A nanobody against an alphaproteobacterial toxin

The starting design is a nanobody of 121 residues that sits across a strand and a helix of its target, a toxin from Alphaproteobacteria, or possibly one domain of it. Nothing here has been measured: the structures and the effects on binding are all computed predictions. Residues are numbered sequentially along each chain, not by an antibody scheme.

Target sequence: MDAFFGDFEWDSRKSEANLEKHGISFMDVLELFEAPYVTISSDRPTEVRWLAVGEVAGRVVAVVYTERSGRKRLISARMARSYEREAYYAHIGEAR

Starting nanobody: EVQLVESGGGLVQPGGSLRLSCAASGRTDNLKALGWFRQAPGKGRELVASIESSNDEKYYPDSVEGRFTISRDNAKRMVYLQMNSLRAEDTAVYYCAAHEKITYDLTKFYWGQGTQVTVSS

Predicted structure:
Amino acid sequence: MDAFFGDFEWDSRKSEANLEKHGISFMDVLELFEAPYVTISSDRPTEVRWLAVGEVAGRVVAVVYTERSGRKRLISARMARSYEREAYYAHIGEAR
Amino acid sequence: EVQLVESGGGLVQPGGSLRLSCAASGRTDNLKALGWFRQAPGKGRELVASIESSNDEKYYPDSVEGRFTISRDNAKRMVYLQMNSLRAEDTAVYYCAAHEKITYDLTKFYWGQGTQVTVSS
Repeated sequence: MDAFFGDFEWDSRKSEANLEKHGISFMDVLELFEAPYVTISSDRPTEVRWLAVGEVAGRVVAVVYTERSGRKRLISARMARSYEREAYYAHIGEAR
Repeated sequence: EVQLVESGGGLVQPGGSLRLSCAASGRTDNLKALGWFRQAPGKGRELVASIESSNDEKYYPDSVEGRFTISRDNAKRMVYLQMNSLRAEDTAVYYCAAHEKITYDLTKFYWGQGTQVTVSS
């Protein structure tokens, strides 16, 4: 069942699974989009995907999403890898 | 700036009903969605109802569908959550929430202070 709230949507079962696997629910992810974040396009032959890297509760998190019918569809979220964190910190340093 | 204030929480027996209210004030013209989230102790926050401002499209998760109803009164700037057939697992702090899009890449969420709902014998 697709959950939605404004510009965001997600599969609620995937959010529960993501919380169990990574300690991050898609509800937690909404905070990331309230502050500056860096977006990286994903290499997928059949689907355009984006990786958003930003902060959630003081942690740097990487979120995979696609755009669907005017909403960001959240697909997965995990702790950012070191090169992703470095890109994020470089990005917010430029925005400062 | 948007302020949200919840009311209507309390102690209720299983099978009972409660109606939560959320008063919205400030610059409410640009809100894209309003909703109710809940958080039980030791659990993650969960969306339990939402309503889209442009078309009144509503969402409910399976855990509450058929029991909870979101509605709004635009003239009064109120959002409501009617909760029927309450169960012990509905015990949580309930938060009113609103979503405002600032830019394509930046958004803002507003949250109330929360109202406690306790379902217990």

The target's F5, on a strand near its N-terminus, is surrounded by the binder's A33, F37, S50, H99 and F109. CDR2 lies along the target's first few residues, while CDR3 reaches F8 and the helical residues L30, F33 and E34. Salt bridges join the binder's K32 and K101 to the target's D7, and its E52 and E57 to the target's R71.

Each design is made from the running best, which at first is the starting design, and is compared with it. Swaps are always in the binder and are carried forward only when the prediction improves.

1. Up, down or flat: predicted binding after S50L? Down, by a long way. The binder's S50, in CDR2, hydrogen bonds to the backbone of the target's F4 and lies against F5. With leucine there, the nanobody cannot be placed reliably on the target. Leucine has no hydroxyl to make that bond and is much bulkier, so it probably both removes an anchor and crowds the strand.

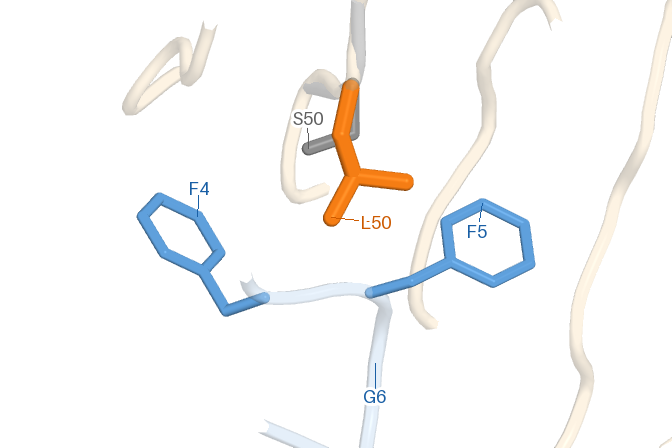
S50L laid onto the earlier design's pose near the target's F4, F5 and G6, with the old side chain gray, the new one orange and target residues blue. Throughout, dashed lines are the polar contacts of just the one model drawn; a bond that most other predictions lack is treated as absent in the text.

2. Are A33G and E52R together likely to strengthen binding? Yes, the prediction improves, and this design becomes the running best. In CDR1, A33 rests against the target's F5, whereas glycine only grazes F5 and G6. In CDR2, R52 keeps the glutamate's contact with the target's F4 and its hydrogen bond to the G6 backbone, but trades a salt bridge with R71 for one with E9, despite lying close to R71's positive charge. The binder's S50 also gains contact with F4, and K101 gains a bond to the target's G70 backbone while fitting less closely against D7. The new charge pairing may help, as may extra room around F5, but neither swap is tested alone.

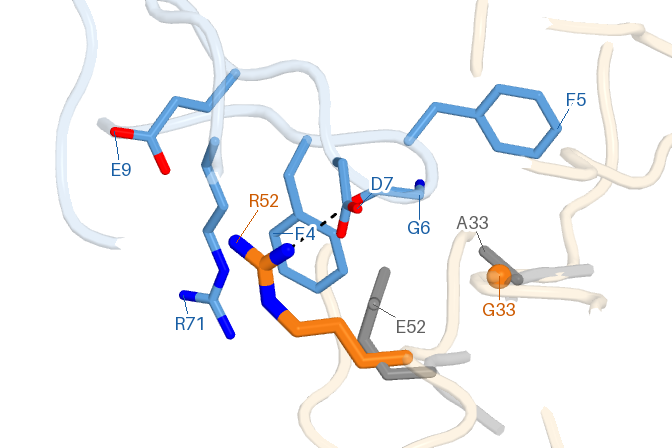
E52R and A33G with the target's F4, F5, G6, D7, E9 and R71.

3. In your opinion, do L34F and T107L push predicted affinity up or down? Down. Position 34, in CDR1, hardly reaches the target's F5 with either side chain. In CDR3, T107 touches the target's F8, F33 and E34 and shares a backbone hydrogen bond with F33; leucine loses that bond and the E34 contact. The binder's K101 also loses its links to the target's D7 and G70, and Y104 its hydrogen bond to the target's E67. CDR3 seems to shift, though either larger side chain could be responsible.

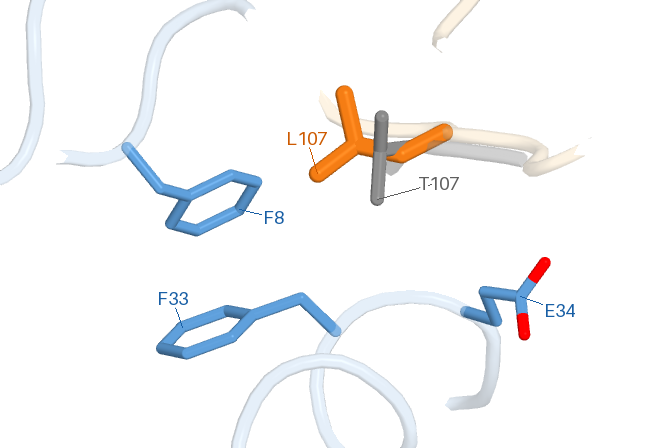
T107L with the target's F8, F33 and E34.

4. Rank Y59V against the running best: which is predicted to bind more strongly? The running best, by a wide margin. The ring of Y59, in CDR2, covers the target's D2, A3 and F4, but valine reaches only F4. The binder's S50 and R52 lose their packing against F4, and L47 moves from the target's W10 to A3. New CDR3 contacts with the target's P36 and Y37 do not compensate. A broad side chain appears necessary to hold this end of the strand in place.

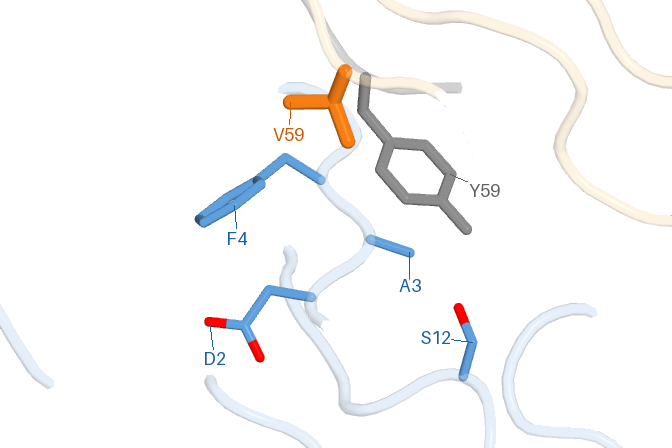
Y59V with the target's D2, A3, F4 and S12.

5. Is predicted binding up, down or flat after K32N? Flat, so lysine stays. In the running best, K32 of CDR1 lies against the target's D7. Asparagine keeps that contact and adds a hydrogen bond to it, while the backbone bond between the binder's T107 and the target's F33 disappears. The two may offset each other, and a positive charge here seems dispensable.

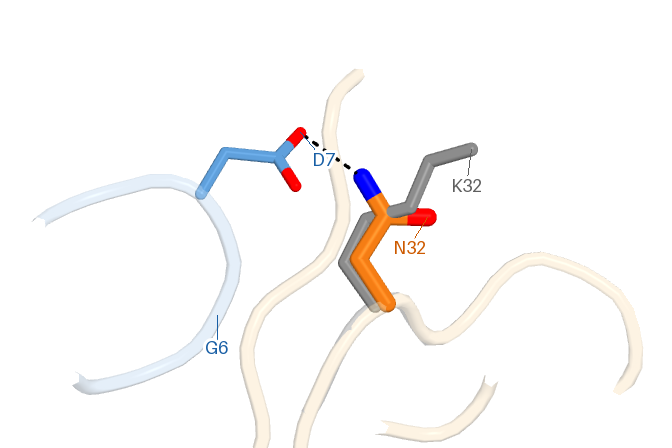
K32N with the target's G6 and D7.

6. Is G35L likely to strengthen binding? No, it is predicted to weaken it severely. The binder's G35, in CDR1, makes only glancing contact with the target's F5, and with leucine no dependable complex emerges. Having no side chain may be exactly what suits glycine here: leucine probably takes space needed by the F5 ring or by neighbouring binder residues.

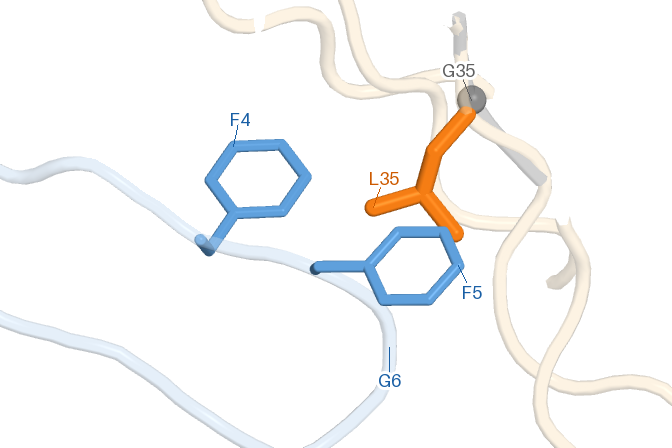
G35L laid onto the earlier design's pose near the target's F4, F5 and G6.

7. Which way would you expect Y59F to push affinity? Neither way, the prediction suggests, and tyrosine is kept. Phenylalanine covers the target's D2, A3 and F4 just as tyrosine does, and also reaches M1. Set beside the valine result, this implies that the aromatic ring does the work at this position and the hydroxyl adds little.

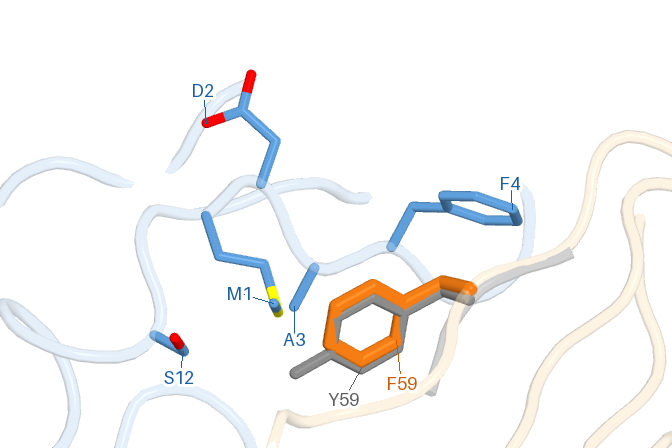
Y59F with the target's M1, D2, A3, F4 and S12.

8. Of S54R and the running best, which should bind more strongly? Neither; the predictions look equivalent. S54, in CDR2, only brushes the target's R71, and arginine finds no lasting partner on the target. It probably points into solvent, where even a long, charged side chain changes little.

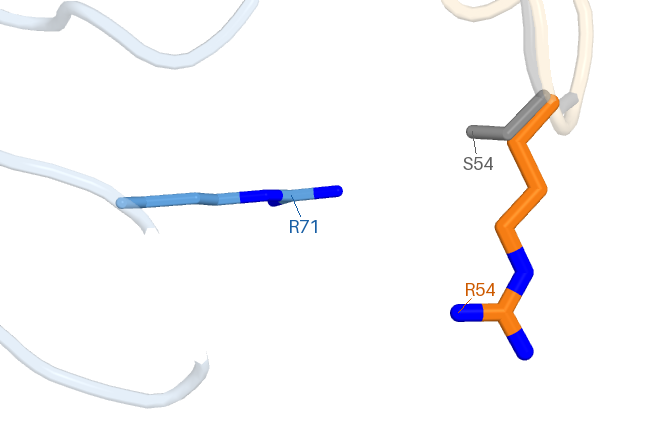
S54R with the target's R71.

9. Up, down or flat: computed binding after H99S? Up, making this the running best. H99, in CDR3, touches the target's F5, G6, D7 and F8 and hydrogen bonds to the D7 backbone. Serine keeps only the F5 contact, and the binder's T107 loses its packing against the target's F33 and E34. These losses do not explain the gain. Histidine may be a tight fit against the target's turn, with serine letting the surfaces settle together more comfortably.

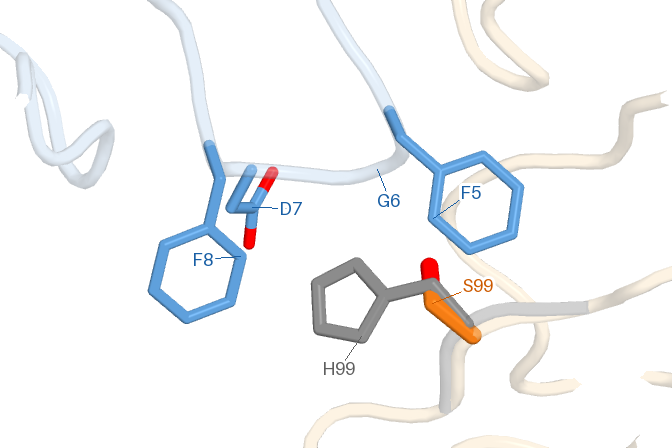
H99S with the target's F5, G6, D7 and F8.

10. Are G35V and S54Y likely to strengthen binding? No, the prediction is far worse. The original residues lie at the fringes of the target's F5 and R71, respectively, and the double swap yields no trustworthy placement. Valine is the likelier cause, since leucine at 35 has the same effect and position 54 accepts arginine. Still, the pairing leaves a role for tyrosine open.

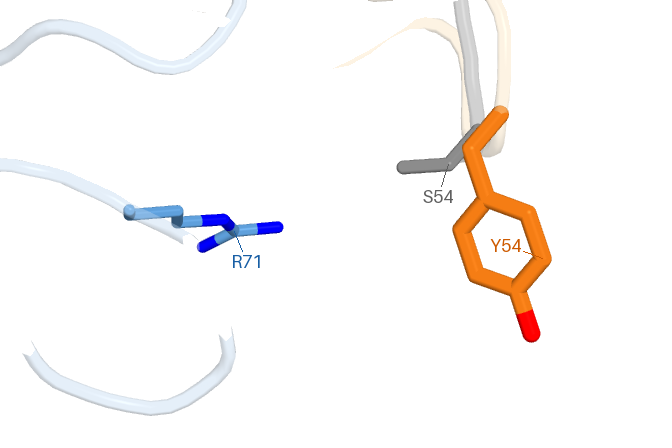
S54Y laid onto the earlier design's pose near the target's R71.

11. What is your view of E100V: does it move predicted affinity up or down? Up, and it joins the running best. Neither glutamate nor valine at this CDR3 position makes persistent contact with the target. The binder's K32 gains contact with the target's G6, while K101 loses its bonds to D7 and G70, and Y104 its packing against the target's E67. The contacts offer no clear explanation. Valine may favor a better loop shape, or it may help to remove a negative charge facing an acidic part of the target.

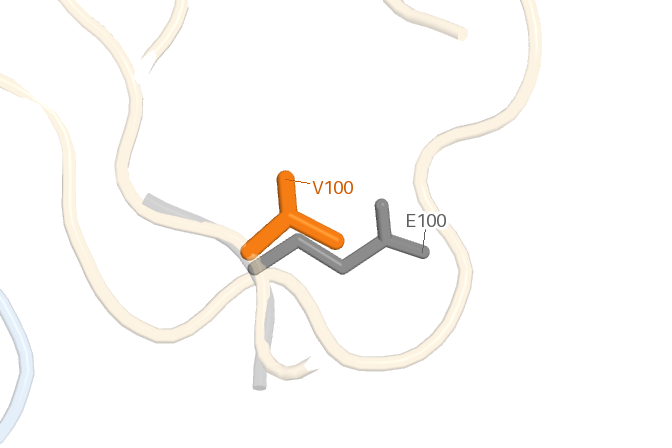
E100V, with no target residue close enough to be drawn.

12. Rank S53V with E57A against the running best: which binds more strongly in the model? They look level, so neither swap is kept. Both are in CDR2, where position 53 has no stable target contact before or after, and alanine at 57 still touches the target's F4. The binder's K101 regains its salt bridge with the target's D7, while R52 loses its bond to the G6 backbone. The acidic group of E57 seems unnecessary in this setting.

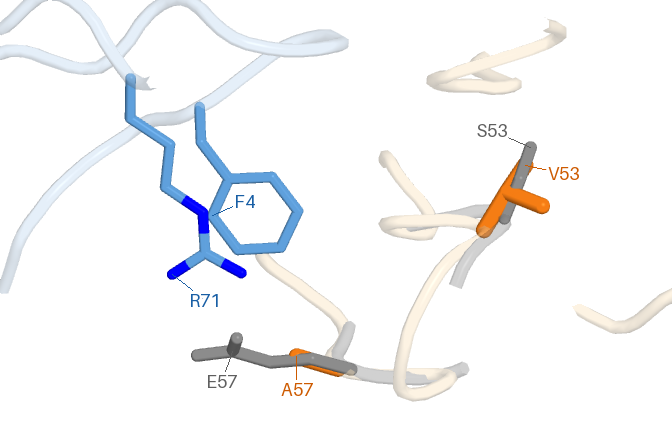
E57A and S53V with the target's F4 and R71.

13. Does predicted binding go up, go down or stay flat after R52M and F109R? It goes down. Methionine at 52 still lies against the target's F4 and R71, but gives up the E9 salt bridge and the bond to the G6 backbone. In CDR3, F109 nestles among the target's F5, F8, L30 and E34. Arginine there forms a salt bridge with E34 but loses F8 and the backbone hydrogen bond to E34. Losing polar links at 52 or putting a charge into a largely hydrophobic patch could each account for the decline.

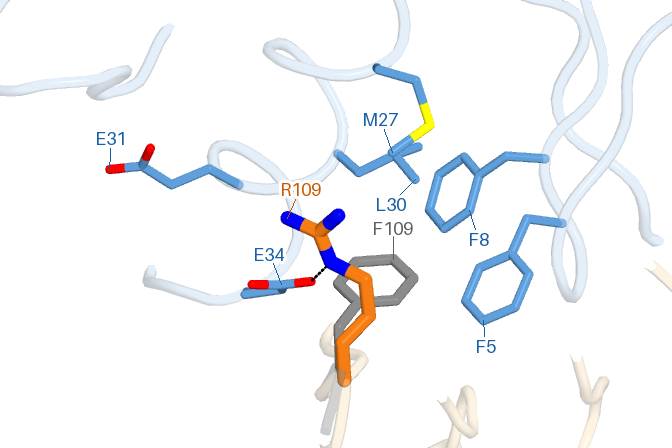
F109R with the target's F5, F8, M27, L30, E31 and E34.

14. Is K101R likely to strengthen binding? No, it is probably neutral, and lysine remains. K101, in CDR3, now scarcely meets the target's D7. Arginine reaches it, forms a salt bridge and bonds to the target's G70 backbone, but also comes close to the target's positive K72. Repulsion may cancel the benefit, or these links may simply be worth little.

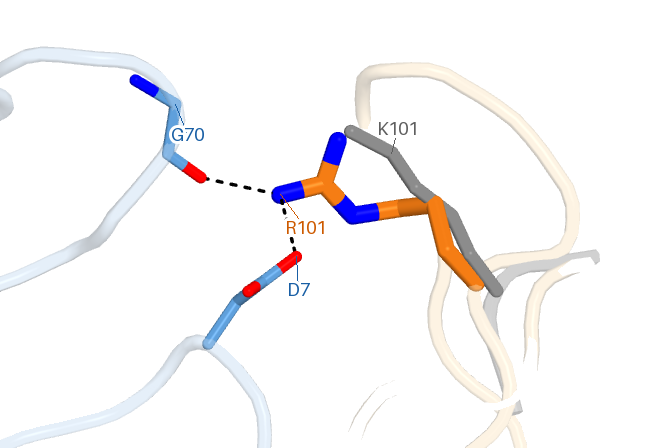
K101R with the target's D7 and G70.

15. Would you say D105E raises or lowers predicted affinity? Neither, it seems, so aspartate stays. The binder's D105, in CDR3, hydrogen bonds through its backbone to the target's Y37. Glutamate preserves that bond and adds some contact with Y37. A backbone bond need not depend on side-chain length, which may be why so little changes.

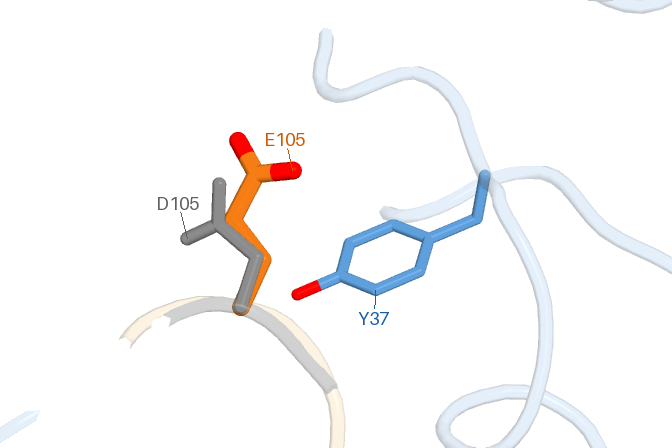
D105E with the target's Y37.

16. Between L106K with F109H and the running best, which is expected to bind more strongly? They appear about equal, and the pair is not carried forward. In CDR3, leucine at 106 touches the target's A35, whereas lysine leans on E34. Histidine at 109 retains phenylalanine's contacts with the target's F5, F8, L30 and E34, and also hydrogen bonds to E34. A flat ring seems able to fill this site even when more polar, although the two swaps could mask each other.

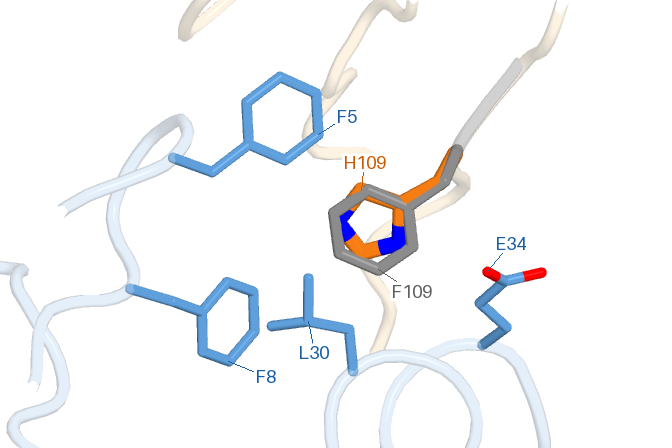
F109H with the target's F5, F8, L30 and E34.

The best design overall carries A33G, E52R, H99S and E100V. It is predicted to bind far better than the starting design, and its interface is modelled with confidence.

Final nanobody: EVQLVESGGGLVQPGGSLRLSCAASGRTDNLKGLGWFRQAPGKGRELVASIRSSNDEKYYPDSVEGRFTISRDNAKRMVYLQMNSLRAEDTAVYYCAASVKITYDLTKFYWGQGTQVTVSS

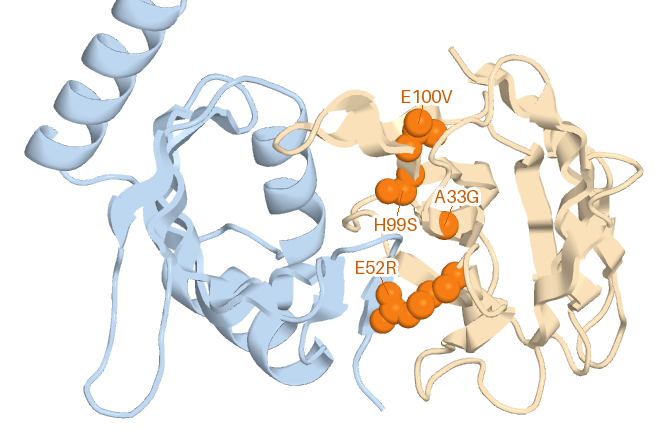
The whole final complex, with the target pale blue, the binder pale orange and the side chains that differ from the start as orange spheres.

The predictions favor a binder that makes room for the target's F5 and holds the strand around it. The binder's F37, A97, S99 and F109 surround that ring, with small residues close by: glycine at 35, serine at 50 for its bond to the target's F4 backbone, and serine over histidine at 99. They also favor an aromatic ring at 59 over the target's D2 to F4, and a ring at 109 against F8 and L30. Glycine at 33 and arginine at 52, which reaches the target's E9 and G6, are supported as a pair, and valine is preferred to glutamate at 100, away from direct contact. In the final model, the binder's L47 covers the target's W10, T107 bonds to the F33 backbone and K108 pairs with E34.

The clearest things to avoid are bulk at binder positions 35 and 50 and loss of the ring at 59. The pairs L34F with T107L and R52M with F109R are also disfavored. Extra contacts at the edges, through 32, 101 or 105, bring no predicted gain.